# Side-chain replacements in a nanobody modelled against a *Micromonospora violae* DNA-binding protein

Target, a sigma factor-like helix-turn-helix DNA-binding protein or one domain of it: MDQNLRVLRPDDTTELHVALLQALATLPVRDQAIVVLRHWEDQSVEAVASTLDISVSVVKMQNARALTKLRTLLGQDFVRI

Starting nanobody: QVQLQESGGGLVQAGGSLRLSCAASGSIADARYVGWYRQAPGKLRELVAAIVSRPFESYADSVKGRFTISRDNAKNTVYLQMNSLKAEDTAVYYCNAALPDSSGKENYWGQGTQVTVSS

Predicted structure:
Amino acid sequence: MDQNLRVLRPDDTTELHVALLQALATLPVRDQAIVVLRHWEDQSVEAVASTLDISVSVVKMQNARALTKLRTLLGQDFVRI
Amino acid sequence: QVQLQESGGGLVQAGGSLRLSCAASGSIADARYVGWYRQAPGKLRELVAAIVSRPFESYADSVKGRFTISRDNAKNTVYLQMNSLKAEDTAVYYCNAALPDSSGKENYWGQGTQVTVSS
């Protein structure tokens, strides 16, 4: 299940939404784009790779790195639930 | 088919400002992604700023607080406002957008505009 980050959207006003946006902003810029495209726009790894003009391998690696960092910043319950 | 055209580059002193424009020949209102990249001589092209999922703005650490990406729907144009420019900002800047079109292509690039920051 790769929909963990779909619980919160950019137009939410909860404190969890603010914390998510702040945590996202700490990631490298391409990691931020990958996470948003993968999990908010529901794009496949291949579609994200095409959109950002990078390899599928880079998308997979950077998506995994970004989610690990977000779990560290926000807690396991927030990212998975 | 969509075409992207950058403009607004040039020579500027360190500490100065420039605004880059990226005019699209088709609508960018529904784009899932618009971004600005830069490539300095001898370096890989790097993402500088992006609008993802329309409301989410993303910035490289090296430009946070100095650069702002924005969009003007009436002009079908994406902007990069660059303030407090430094010599390390010298590069060719490229506009990129992920747009649907009738040919199935989703990813388009402009030709680039040179930005040169003198010390």

The site was largely helical. Binder CDR2 lay across a mostly nonpolar surface including target L21, L24, V36, L37 and W40, bordered by Q32 and E41. CDR1 and CDR3 met target S50, T51 and L52, while the framework reached A25 and V29. Residues are numbered sequentially along each chain, not by an antibody scheme.

All structures, and all gains, losses and ties in binding, were computed rather than measured. Each step altered the best design so far, called the reference, and was compared with it.

## S53D

S53D yielded a binder predicted to grip the target far less firmly than the reference. Binder S53, in CDR2, had packed against target E41 and hydrogen-bonded to it. Aspartate would put a negative charge beside that glutamate, so repulsion was a plausible cause, although the variant had no reliable pose to inspect.

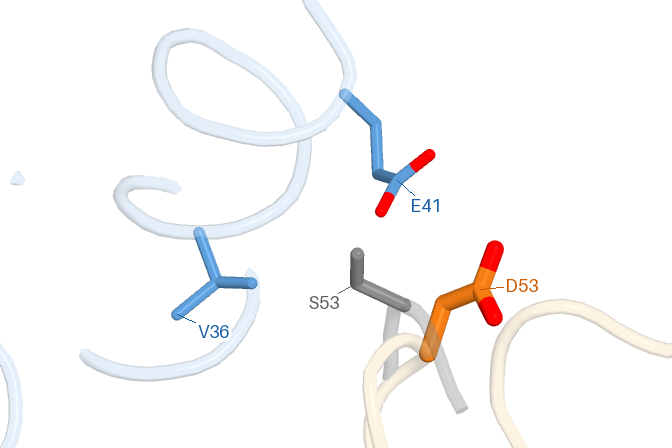
S53D near target V36 and E41, with the old side chain gray, the new one orange and target residues blue. Throughout, dashed lines are the polar contacts of just the one model drawn; the text follows the consensus of the predictions, so the two can differ.

## S58A

Adding S58A was expected to make binding tighter. The CDR2 serine had hydrogen-bonded to target Q32 and the backbone of V29, whereas alanine kept only the packing on Q32. A partly buried hydroxyl must repay the cost of shedding water, and these bonds perhaps did not. The variant became the reference.

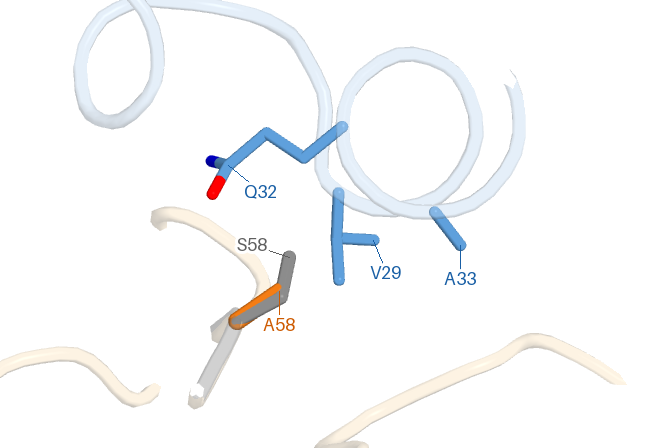
S58A beside target V29, Q32 and A33.

## Y33W + S53R + Y59D + N96H

Following Y33W + S53R + Y59D + N96H, the complex showed greatly impaired predicted binding. Binder Y33, in CDR1, had rested on target T51 and L52, while Y59 and N96 had only grazed the target. No dependable pose emerged. Arginine could in principle pair with target E41, but may have been too bulky for position 53.

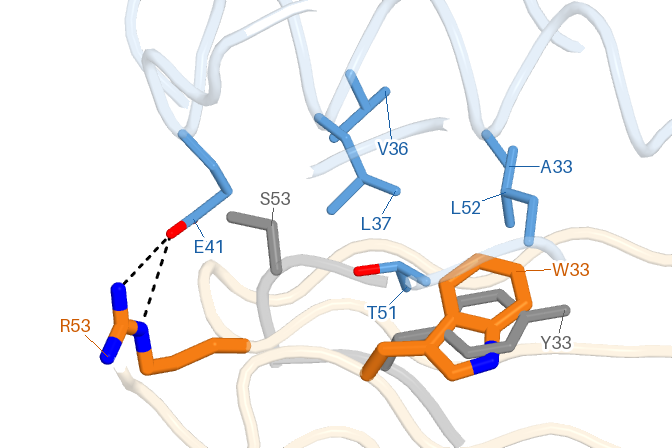
Y33W and S53R with target L37, E41, T51 and L52.

## Y33T + S53N + E57S + A98P

There was reason to expect that Y33T + S53N + E57S + A98P made binding much weaker. Threonine gave up the tyrosine's packing, and asparagine lost the bond to target E41. Contacts at binder positions 57 and 98 changed little. The pose shifted, pulling binder V52 off target A33 and L37, and a new salt bridge from binder R54 to E41 apparently could not compensate.

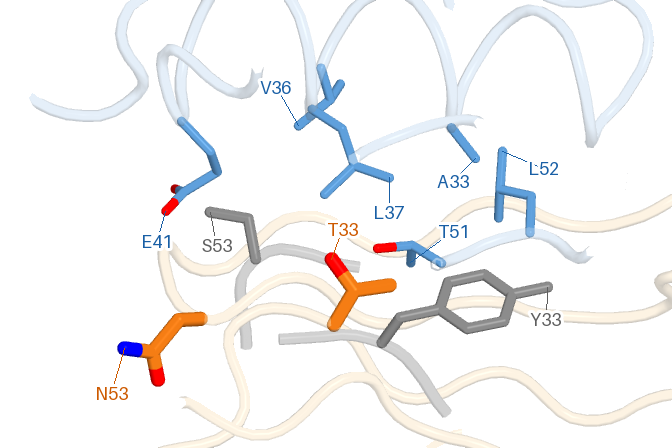
Y33T and S53N with target A33, L37, E41 and T51.

## S53G + F56Y

The S53G + F56Y form was predicted to grip the target more tightly. Tyrosine preserved the CDR2 phenylalanine's packing on target L21, L24, Q32, V36 and W40 and added a hydrogen bond to Q32. Glycine surrendered the bond to target E41, but may have let the loop settle more comfortably. Both replacements were carried forward, their contributions unseparated.

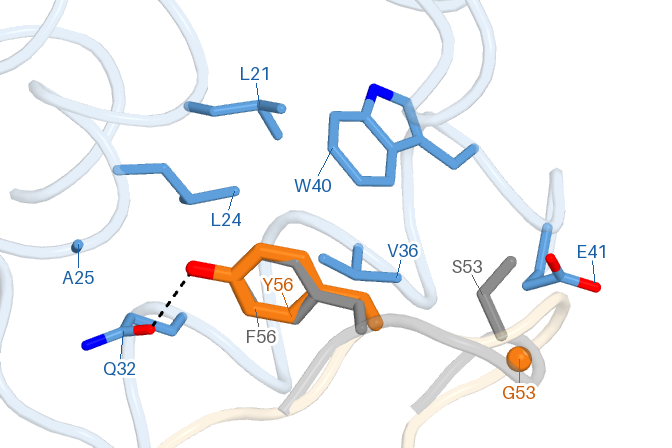
S53G and F56Y among target L21, L24, Q32, W40 and E41.

## G53R + R54K + Y56K + A58T

The G53R + R54K + Y56K + A58T variant, set against the new reference, was a far weaker binder in the model. It lacked a credible pose. Binder R54 had made no lasting contact, but the other replacements enlarged two small interface residues and offered a charged lysine to the nonpolar patch. Any of these could have been disruptive.

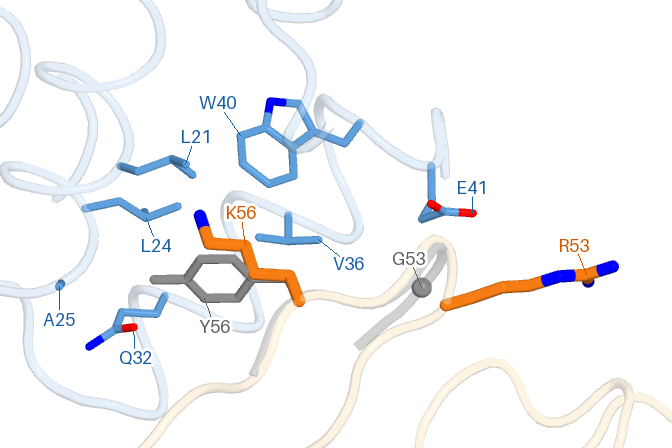
Y56K and G53R, laid onto the earlier design's pose, near target L21, L24, W40 and E41.

## Y56M

Y56M yielded a binder expected to hold the target less firmly. Methionine still packed on target Q32 and V36, but lost L21, L24, W40 and the hydrogen bond, while binder R32 gained a salt bridge to target E41. Hydrophobicity alone seemed insufficient, as a flexible chain covered less of the patch than a broad ring.

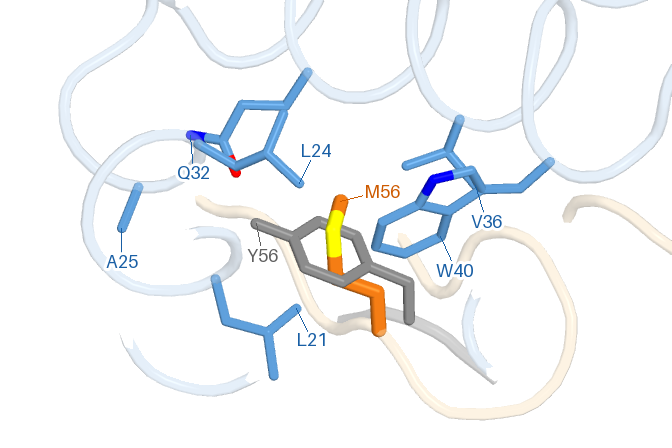
Y56M facing target L21, L24, Q32, V36 and W40.

## R54W + Y56N

Adding R54W + Y56N was predicted to weaken binding severely. No trustworthy pose remained. Because binder R54 had no persistent contact, the likelier cause was replacing the ring at 56 with a short polar amide, though tryptophan may have contributed.

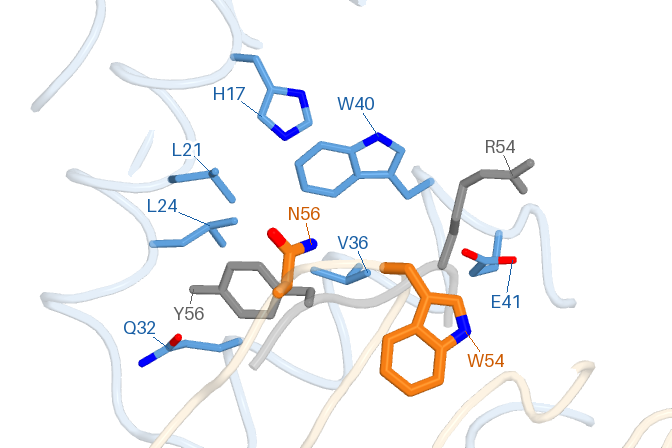
R54W and Y56N near target H17, L21, W40 and E41.

## Y33A

Following Y33A, predicted binding was essentially unchanged. The binder's tyrosine had packed on target T51 and L52, whereas alanine merely brushed T51. That packing therefore seemed to contribute little overall. With no gain, the reference kept tyrosine.

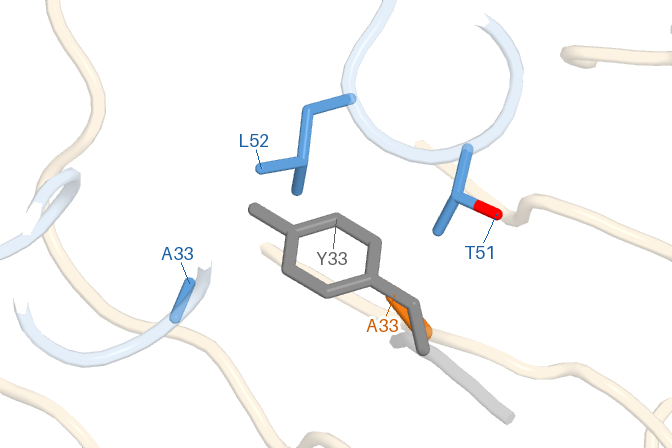
Binder Y33A beside target A33, T51 and L52.

## Y33W + V52I + Y56V + Y59F

Y33W + V52I + Y56V + Y59F was expected to make binding weaker. Tryptophan added packing on target A33, isoleucine retained the valine's partners, and position 59 stayed marginal. Valine at 56, however, reached only target V36 and W40, and the pose moved. Reduced coverage of the patch probably outweighed the added contact.

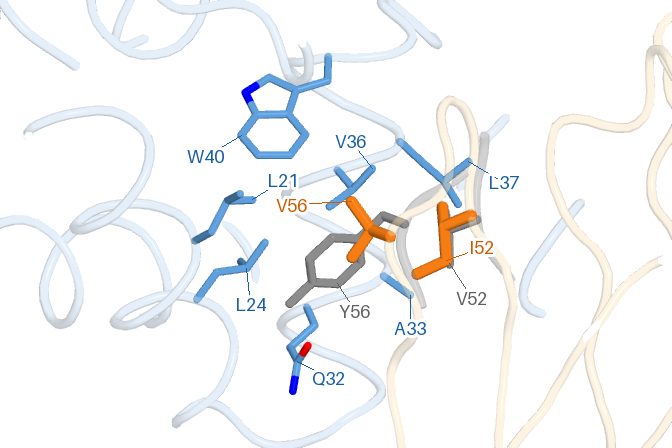
Y56V and V52I against target L21, L24, V36, L37 and W40.

## R32Y + G53S + Y56F + A58S

The R32Y + G53S + Y56F + A58S form gripped the target much less tightly in the model. The restored serines hydrogen-bonded to target E41 and Q32, while phenylalanine lost contact with Q32. Binder Y32 kept the arginine's packing on target Q43 and added L37, E41 and a hydrogen bond to T51. These plentiful contacts did not explain the outcome, but the variant had undone every replacement adopted so far.

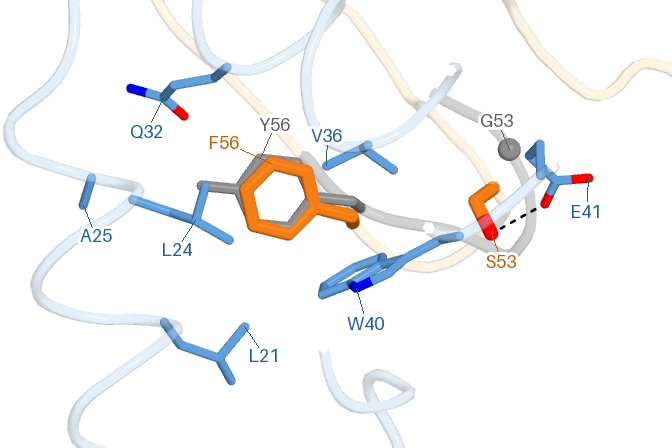
Y56F and G53S with target L24, Q32, W40 and E41.

## D30N + Y56F

The D30N + Y56F variant was predicted to be about equivalent to the reference, and was not adopted. Binder position 30 made no stable contact in either form. Phenylalanine kept the tyrosine's packing without its hydrogen bond to target Q32, suggesting that the ring mattered more than the hydroxyl.

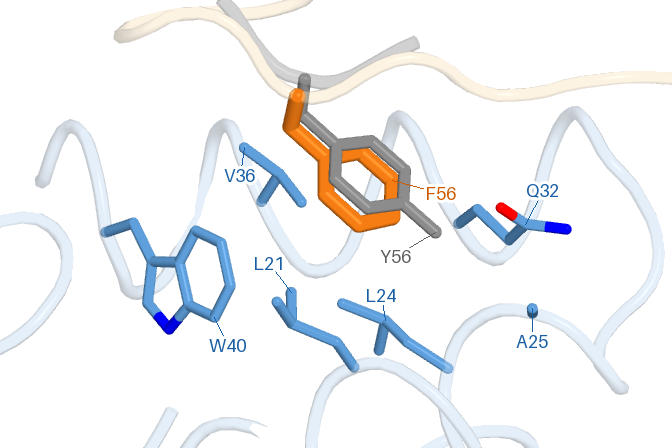
Y56F among target L21, L24, Q32, V36 and W40.

## Y56E

Y56E yielded a binder with a far looser predicted grip. No convincing pose was found. This single replacement removed the ring and presented a carboxylate to target leucines, valine and tryptophan, which could offer little in exchange for its lost water.

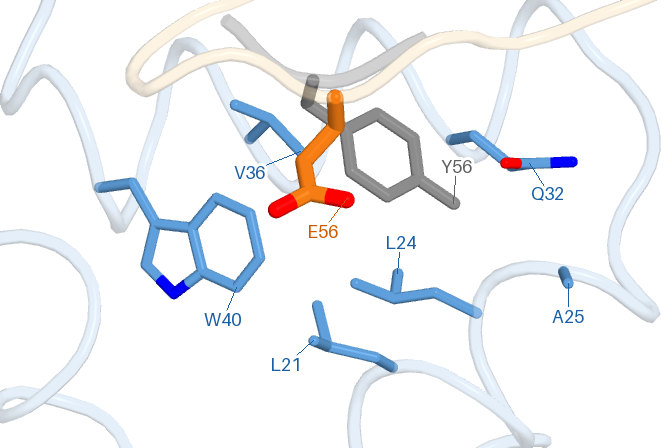
Y56E facing target L21, L24, V36 and W40.

## V34L + P55S + K105R + N107K

Adding V34L + P55S + K105R + N107K was expected to tighten binding. In CDR3, N107 had hydrogen-bonded to the backbones of target S50 and T51. Lysine kept the S50 bond, packed on T51 and formed a salt bridge with target D53. Binder S55 lightly touched target P10, and positions 34 and 105 made no regular contact. The charge pairing was the most visible explanation, but was not isolated. All four replacements entered the reference.

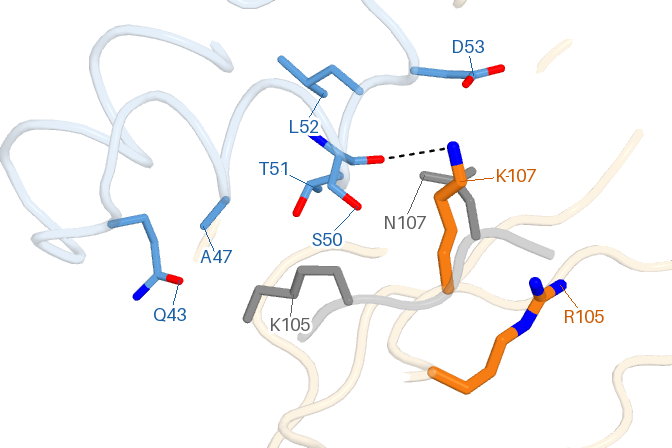
N107K and K105R near target S50, T51 and D53.

## Y33F + A98P

Following Y33F + A98P, modelled binding stayed about the same, and the reference was retained. Phenylalanine still lay on target T51 and L52, and the CDR3 proline, like alanine, on T51. Binder K107 lost its packing on T51 and its salt bridge to target D53, which cautioned against treating that bridge as essential.

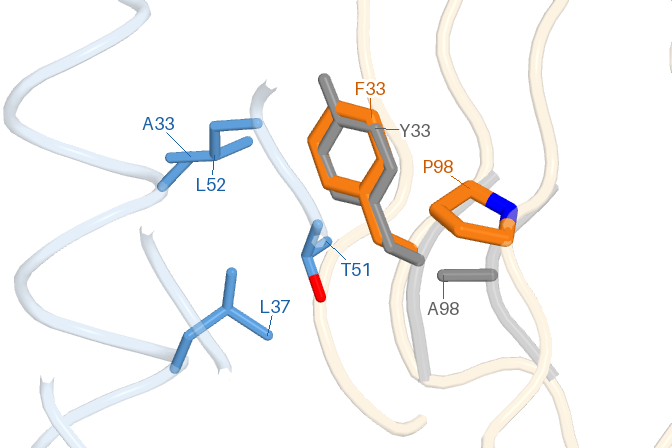
Y33F and A98P beside target T51 and L52.

## Y33K

There was reason to expect that Y33K made binding weaker. Lysine packed on target L52 but not T51, and binder A58 and A60 left target Q32 and V29. Binder R32 gained packing on T51, and R54 a backbone hydrogen bond to target E41. Since alanine had been tolerated at 33, an awkwardly placed charge was a likelier cause than the missing ring.

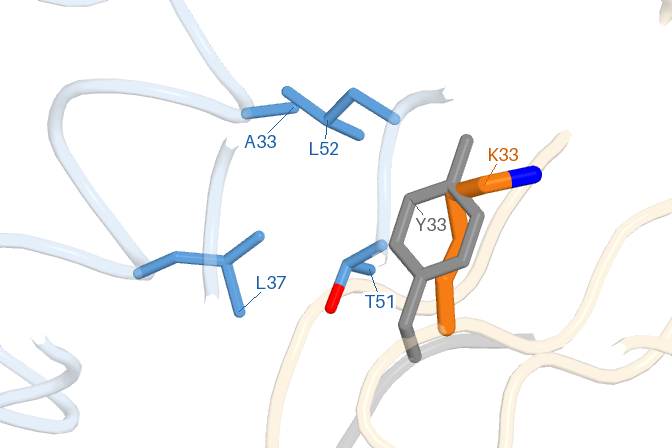
Y33K near target A33, L37, T51 and L52.

## Y33K + G53S

The Y33K + G53S form was predicted to grip less tightly than the reference. Here lysine packed on target T51 and L52 and hydrogen-bonded to the T51 backbone, while serine regained its bond to target E41. These polar contacts apparently failed to offset the cost of lysine.

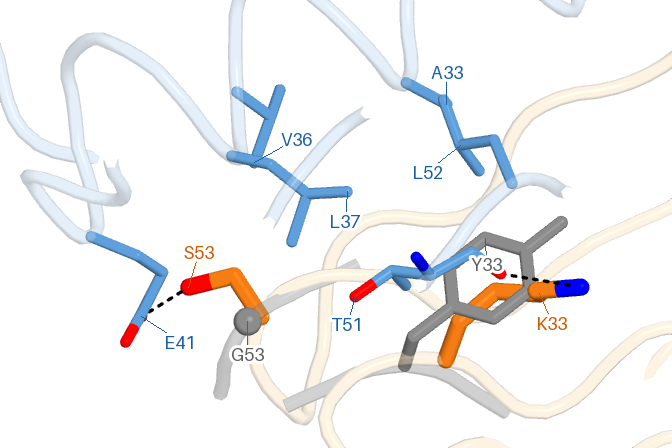
Y33K and G53S with target E41, T51 and L52.

## S55T + Y56S + A98S + K107R

The S55T + Y56S + A98S + K107R variant was computed to be a much weaker binder. Arginine preserved the lysine's interactions, including the bridge to target D53. Serine at 56, however, packed only on target V36, abandoning the patch that tyrosine had covered as far as P10. Contacts at binder 55 and 98 faded, and A60 left target V29. Loss of the ring was again the leading suspect.

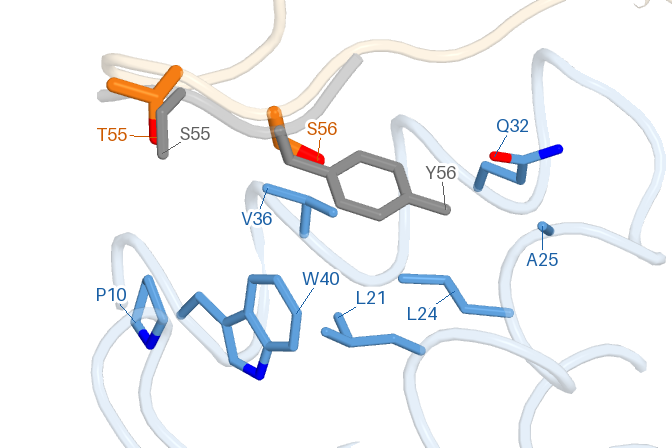
Y56S and S55T near target P10, L21, V36 and W40.

## The resulting design and what the target favored

The best design combined V34L + S53G + P55S + F56Y + S58A + K105R + N107K. It had a confidently modelled interface and was predicted to bind far better than the starting nanobody.

Final sequence: QVQLQESGGGLVQAGGSLRLSCAASGSIADARYLGWYRQAPGKLRELVAAIVGRSYEAYADSVKGRFTISRDNAKNTVYLQMNSLKAEDTAVYYCNAALPDSSGREKYWGQGTQVTVSS

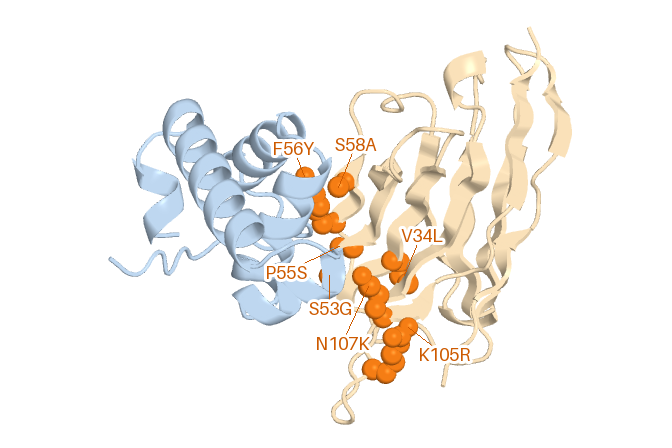
The final complex, with the target pale blue, the binder pale orange and side chains differing from the start as orange spheres.

Above all, the predictions favored tyrosine or phenylalanine at binder position 56, covering target L21, L24, Q32, V36 and W40. Every variant without that ring fared worse. Nearby, they favored small residues: alanine over serine at 58 and, less certainly, glycine at 53. Binder V52 supplied nonpolar packing on target A33, V36 and L37. Framework L47 and A60 rested on target V29 and K64 bonded to the A25 backbone, though these three were never varied.

At the other end of the site, binder A98 packed on target T51, and lysine at 107 suited target S50 and D53, although its individual benefit remained uncertain. Binder position 33 accepted tyrosine, phenylalanine or alanine. The predictions argued against lysine there, against aspartate and probably larger residues at 53, and against charged or small residues at 56. Covering the nonpolar patch appeared to matter more than accumulating hydrogen bonds around it.